User: What chemical problem does this site on the Ribonuclease 3-like protein from Trifolium pratense pose for a nanobody?

Target: MRSTPTFTIFAIFLITILPHGHSSSPFSTALETLQKQLGYNFTSVSLLRRAMTHASFSQENNKAFSIVGATIIESTVSFNLISKYIDISAKELNHKLSLISNVDSSCAVDGINLGLHKVVRVSSKTNSSSTAVVCGAFRSIFAAIAIDTGNPCNAGNFFLNIHGGLDLGVYAAM

Starting nanobody: QVQLQESGGGLVQPGGSLRLSCAASGTIYGKYLSGWYRQAPGKERELVASITVLGRIKYAESVEGRFTISRDNVKNTLYLQMNSLKPEDTAMYYCRDLITNSWGQGTQVTVSS

Modelled complex:
């Protein structure tokens, strides 16, 4: 992009208009706010932008990200549960995973509490507050963090710190 | 990496109060401080209190009603107000950042009868 060299020539005077050729769009502002709420500053903000883009809005969207994010959440929860309760039964483990993975009662609830229904962009014919849309966006955040950090365990730790209420061992996913 | 520093420990009589603080510095993942743990001599480290990014709070049964966790996101500081202290609360107290799985160096709390 051609944004930098000519910039320096004019910087003599001015301060500040600054700098941040940051987008002035409402969507970009919402992404900045979401990063503060997550406590994570993306190196590649485009990953968060994609995570907050429903398939109804653009061909570049969060569909694949949501699949990856769901996998990260289940791996994180199951690993931490069995690490704390080595003798947990398969029945109890499956039950706890089904609760965490439930779109309406867990995933979308966390997404609404994080305000994602107000951030995710959708077509004019799509309800951004529907549980499917919100859950997809919520799951997609963890794919975005995993890619941005290069480490799915870091993304899992963000999920644990958002959802909470889980009985976690000292070892928590690294 | 987040660097964590606990403070506020000390010697107190049963029934007394202390306020622990954990200051965080570092750069990678922002300002999350997730919880307090403690470890008494000869025992395993245990969760005392935790607070999530959405403000959900959990306490160990042994401290519920006596301890209060709070967080100041402006100062990036985690607090533990400890009231009605008992000899069994004697331990090294650690703050933890769950995001980075980082621990502080600890601050000693001693409740002497």
């Amino acid at each position: 992009m051609r944004s930098t060299p000519t910039f320096t020539i004019f910087a003599i005077f001015l301060i500040t208009i600054l700098p941040h050729g940051h987008s002035s769009s409402p969507f970009s502002t919402a992404l900045e706010t979401l990063q503060k709420q997550l406590g994570y500053n993306f190196t590649s903000v485009s990953l968060l932008r994609r995570a907050m883009t429903h398939a109804s809005f653009s061909q570049e969207n969060n569909k694949a990200f949501s699949i990856v994010g769901a996998t990260i959440i289940e791996s994180t929860v199951s690993f931490n549960l069995i690490s704390k309760y080595i003798d947990i039964s398969a029945k109890e483990l499956n039950h706890k995973l089904s609760l965490i993975s439930n779109v309406d009662s867990s995933c979308a609830v966390d997404g609404i509490n994080l305000g994602l229904h107000k951030v995710v962009r959708v077509s004019s014919k799509t309800n951004s507050s529907s549980t499917a849309v919100v859950c997809g966006a919520f799951r997609s955040i963890f794919a975005a963090i995993a890619i941005d950090t290069g480490n799915p365990c870091n993304a899992g730790n963000f999920f644990l710190n958002i959802h909470g209420g889980l009985d976690l061992g000292v070892y928590a996913a690294m | 990496q987040v660097q964590l520093q606990e403070s506020g420990g000390g010697l107190v009589q049963p029934g007394g109060s202390l306020r622990l603080s954990c200051a965080a510095s570092g750069t990678i993942y922002g300002k999350y401080l997730s919880g307090w743990y403690r470890q008494a001599p000869g025992k395993e480290r245990e969760l005392v209190a935790s607070i999530t990014v959405l403000g959900r709070i959990k306490y160990a049964e042994s401290v519920e009603g006596r301890f209060t966790i709070s967080r100041d996101n402006v100062k990036n500081t985690l607090y533990l107000q400890m009231n009605s202290l008992k000899p069994e609360d004697t331990a090294m107290y650690y703050c933890r950042d769950l995001i980075t799985n980082s621990w502080g160096q600890g601050t000693q709390v001693t409740v002497s009868s």

Advisor: Its helices and loops mix greasy side chains with asparagines and exposed backbone, so a binder must cover nonpolar surface while satisfying the polar groups it buries. All structures and binding effects here are computed by a predictive model, not measured. Numbering is sequential along each chain, not by an antibody scheme.

User: What happens with the nanobody substitutions Tyr29 to Lys and Lys58 to Arg?

Advisor: The mutant ranks worse. In the parent, the best design so far, CDR1's Tyr29 lies against target Tyr40, Thr149 and Phe158 and hydrogen-bonds to Asn154, while CDR2's Lys58 grazes target Asp167. The mutant cannot be placed reliably. Losing the ring may matter, but the two effects are inseparable.

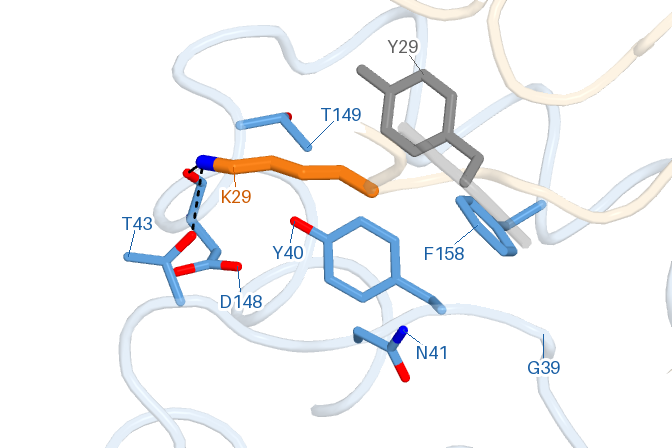
Tyr29 to Lys near target Tyr40, Thr149 and Phe158, with the old side chain gray, the new one orange and target residues blue. These views use one predicted model apiece and draw its polar contacts as dashes; the text goes by what most predictions agree on, which may be fewer bonds.

User: And Leu54 to Phe, in CDR2?

Advisor: This is predicted to impair binding. Leucine nestles against target Asn113, Leu114 and Ile162, whereas the mutant's placement is uncertain. A rigid ring may fit there less well.

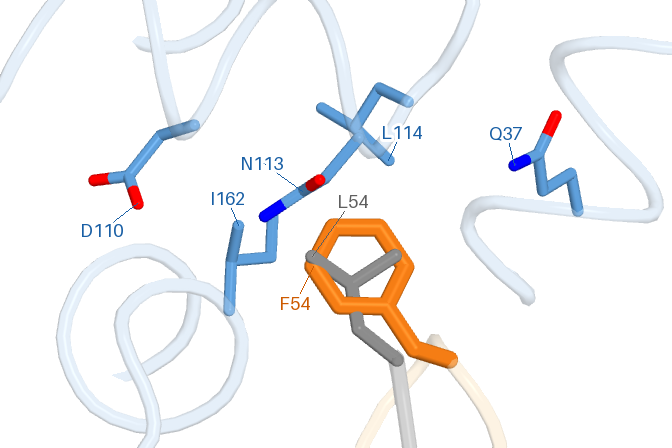
Leu54 to Phe beside target Asn113, Leu114 and Ile162.

User: What about Leu98 to Ile, in CDR3?

Advisor: It ranks better and becomes the parent. Isoleucine keeps the contacts with target Leu160 and Asn161 and adds a hydrogen bond from its backbone to Asn157. Branching nearer the main chain may steady the loop for that bond.

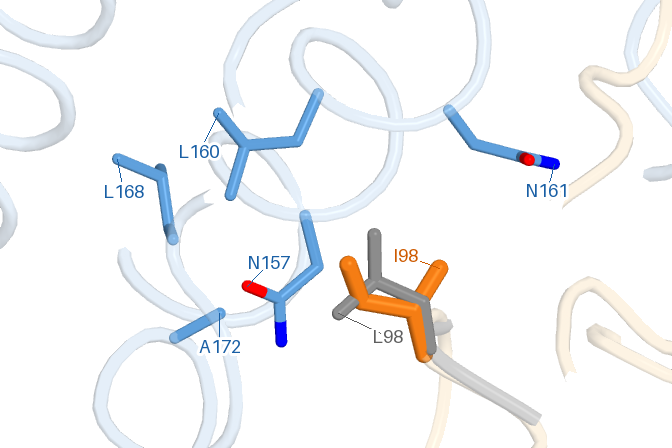
Leu98 to Ile beside target Asn157, Leu160 and Asn161.

User: How do Gly30 to Ser and Lys58 to Phe fare together?

Advisor: They are predicted to improve binding greatly, and both carry forward. Gly30 brushes target Gly39, while serine makes no lasting contact. Lys58 only skims target Gly165 and Asp167, but phenylalanine rests on Gly164, Gly165 and Met174, plausibly because glycines leave flat backbone open to a ring.

The nanobody also shifts. Its Lys31, Tyr32 and Tyr37 gain hydrogen bonds to target Asn161, Gly39 and Asp167 respectively, while its Tyr29 leaves target Tyr40. Neither substitution can take sole credit.

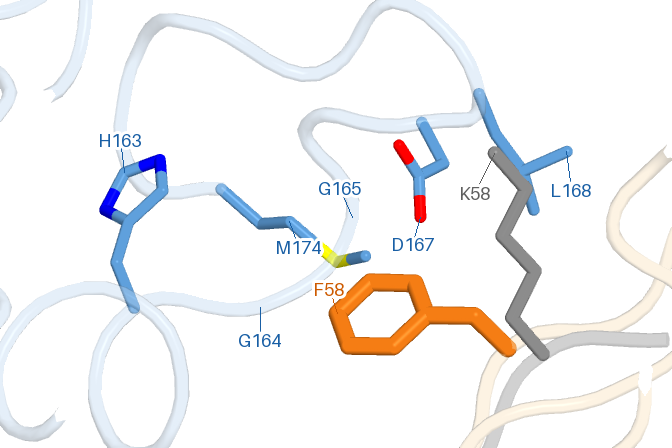
Lys58 to Phe near target Gly164, Gly165 and Met174.

User: What does Ile99 to Met do?

Advisor: It ranks far worse. In CDR3, Ile99 sits against target Asn157 and Phe158, its backbone hydrogen-bonding to Asn154 and Asn157. No dependable binding mode emerges with methionine, whose flexible chain may support that arrangement poorly.

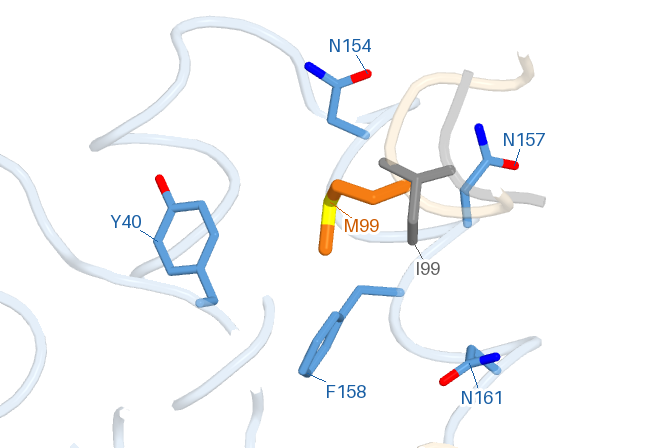
Ile99 to Met near target Asn154, Asn157 and Phe158.

User: And Phe58 to Ile?

Advisor: The prediction is strongly deleterious. The parent's ring covers target Gly164, Gly165 and Met174, and the mutant has no convincing position. Greasiness alone seems insufficient; a flat face probably matters.

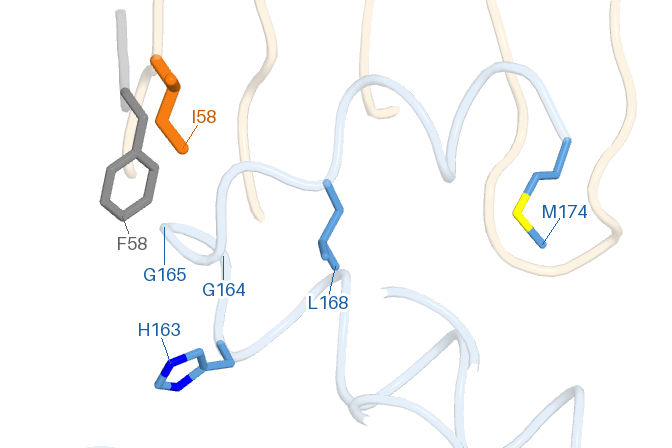
Phe58 to Ile near target Gly164, Gly165 and Met174.

User: What about Lys31 to Pro with Ser34 to Asp?

Advisor: The pair ranks far worse. Lys31 hydrogen-bonds to the backbone of target Lys36 and, through its own backbone, to Asn161, which Ser34 lightly touches. The mutant's placement is unresolved. Proline removes hydrogen-bond donors and aspartate brings charge to the interface, so either could be responsible.

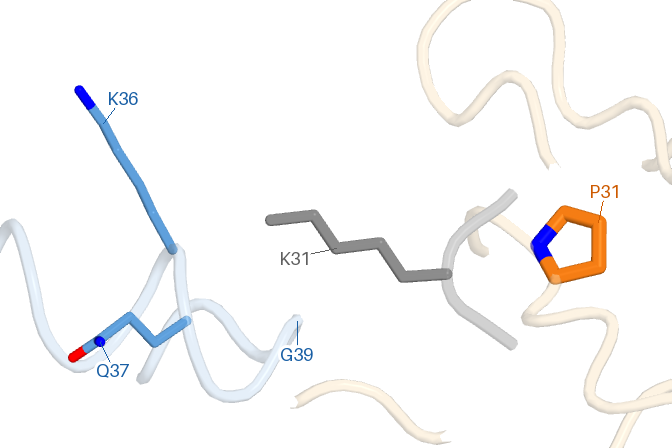
Lys31 to Pro, overlaid on the parent's pose, near target Lys36, Gln37 and Gly39.

User: And Tyr59 to Arg with Ile99 to Phe?

Advisor: Predicted binding is greatly impaired. CDR2 position 59 grazes target Leu168 either way. Phe99 lies against target Asn154 and Phe158, keeping the backbone bond to Asn157 but not that to Asn154. Elsewhere, nanobody Tyr29 gains contacts, while Phe58 loses target Met174. The bulkier ring may disturb the fit, though its effect is not isolated.

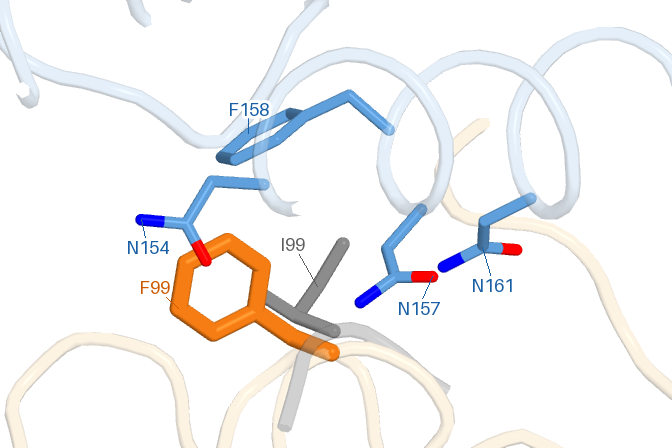
Ile99 to Phe beside target Asn154, Asn157 and Phe158.

User: How does Val53 to Tyr fare?

Advisor: It ranks far below the parent. This CDR2 valine contacts target Asn161 and Ile162 and forms a backbone-to-backbone hydrogen bond with Asn161. Tyrosine yields no trustworthy complex, perhaps being too large for so close an approach.

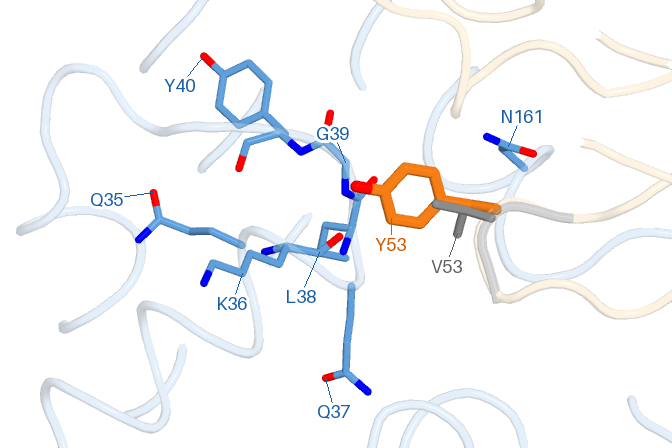
Val53 to Tyr, overlaid on the parent's pose, near target Leu38, Gly39 and Asn161.

User: What about Arg56 to Gln, also in CDR2?

Advisor: This is predicted to be highly deleterious. Arginine hydrogen-bonds to the backbone of target His163, and with glutamine the docking is uncertain. The shorter, neutral side chain may lack the reach or charge needed.

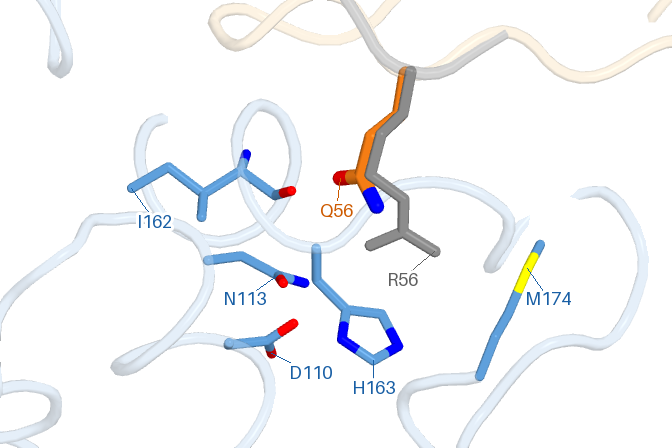
Arg56 to Gln, overlaid on the parent's pose, near target Asp110, His163 and Met174.

User: And Tyr59 to Phe with Ile98 to Leu?

Advisor: That mutant ranks far worse. Local contacts hardly change: position 59 still brushes target Leu168, and 98 still meets Leu160 and Asn161. CDR1 rearranges, with Lys31 and Tyr32 losing their bonds to target Asn161 and Gly39 as other contacts form. The result fits the earlier preference for Ile98, but the local contacts do not explain it.

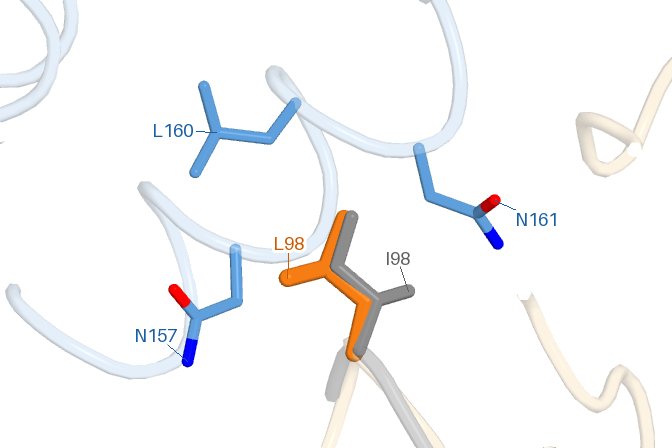
Ile98 to Leu beside target Asn157, Leu160 and Asn161.

User: What of Tyr29 to Arg with Ser34 to Ile?

Advisor: Together they are predicted to impair binding severely. Tyr29 has no stable contact in this parent, and Ser34 only skims target Asn161. The mutant cannot be positioned with confidence, and those sparse contacts leave the cause unclear.

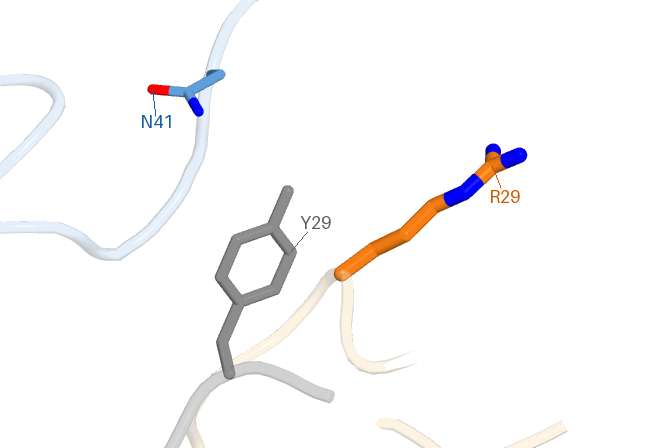
Tyr29 to Arg, overlaid on the parent's pose, near target Asn41.

User: And Tyr32 to Gly, in CDR1?

Advisor: It is predicted to be beneficial and becomes the parent. Tyr32 lies against target Gly39 and Phe158 and hydrogen-bonds to the Gly39 backbone; glycine merely grazes Asn161. However, nanobody Tyr29 regains target Tyr40, Phe158 and its bond to Asn154, while Ile99 loses some packing against Asn157. Removing one ring may give the other room or loop freedom to settle.

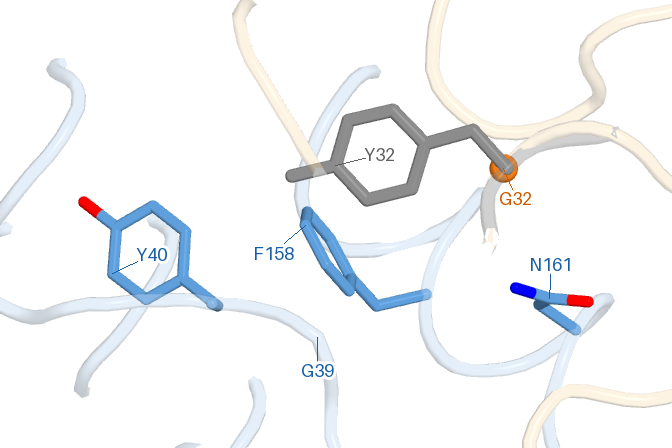
Tyr32 to Gly near target Gly39, Tyr40, Phe158 and Asn161.

User: What about Gly32 to Arg with Thr52 to Ala?

Advisor: The combination ranks far worse. Arg32 adds only a faint touch on target Gly39, and CDR2 position 52 stays in light contact around Asn161 to Gly164. The nanobody shifts and makes new contacts, but Tyr29 loses target Asn154 and Phe158, and Lys31 loses Lys36. Renewed bulk at 32 could displace Tyr29, although Ala52 may contribute.

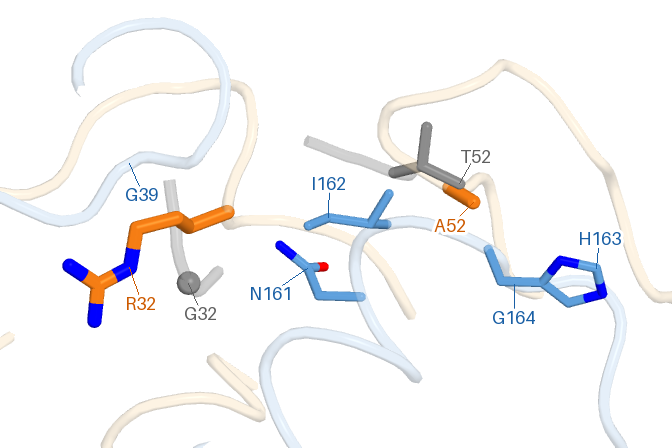
Thr52 to Ala and Gly32 to Arg near target Gly39, Asn161, Ile162 and Gly164.

User: How does Leu54 to Phe fare in this parent?

Advisor: Here it is predicted to be strongly deleterious. The ring keeps target Leu114 but trades Asn113 for Ile162. That small exchange hardly explains the drop, though both backgrounds favor leucine.

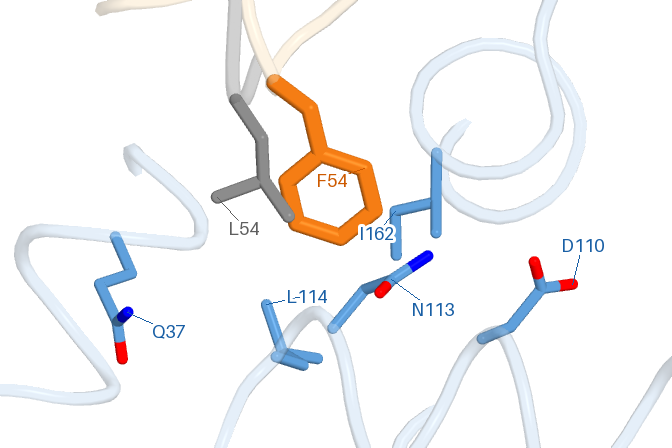
Leu54 to Phe beside target Asn113, Leu114 and Ile162.

User: Which design is best overall?

Advisor: The one carrying Gly30 to Ser, Tyr32 to Gly, Lys58 to Phe and Leu98 to Ile. It ranks far better than the start, with a confidently predicted interface.

Final nanobody: QVQLQESGGGLVQPGGSLRLSCAASGTIYSKGLSGWYRQAPGKERELVASITVLGRIFYAESVEGRFTISRDNVKNTLYLQMNSLKPEDTAMYYCRDIITNSWGQGTQVTVSS

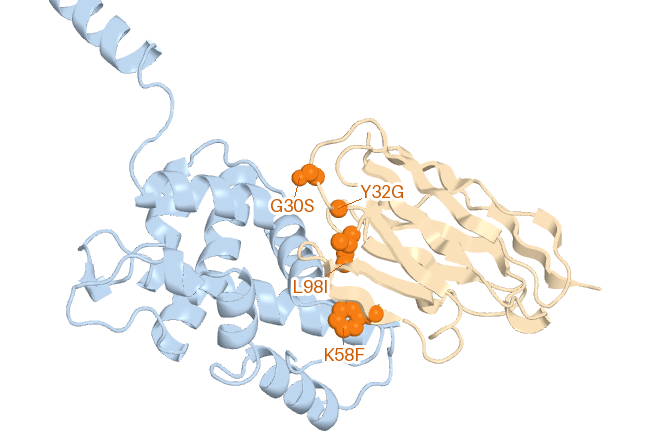
The final complex, with the target pale blue, the nanobody pale orange and side chains that differ from the start as orange spheres.

User: What does this target want from a binder?

Advisor: The predictions favor compact aliphatic side chains around target Asn157 to Ile162, with nanobody Val53, Ile98 and Ile99 combining close packing with backbone hydrogen bonds. They favor Leu54 against target Asn113 and Leu114, a flat ring at 58 over target Gly164 and Gly165, and arginine at 56, now against target Met174.

In CDR1, they favor glycine at 32, with Tyr29 on target Tyr40 and Phe158 and Lys31 bonding to target Lys36 and Asn161. Framework Tyr37 and Leu47 complete the modelled interface at target Asp167 and Leu168.

The substitutions to avoid are rings at 53 or 54, methionine at 99, isoleucine at 58 and glutamine at 56. Proline at 31, a ring at 99 and charged residues at 29, 32 or 34 also look unfavorable, though these appear only in paired changes.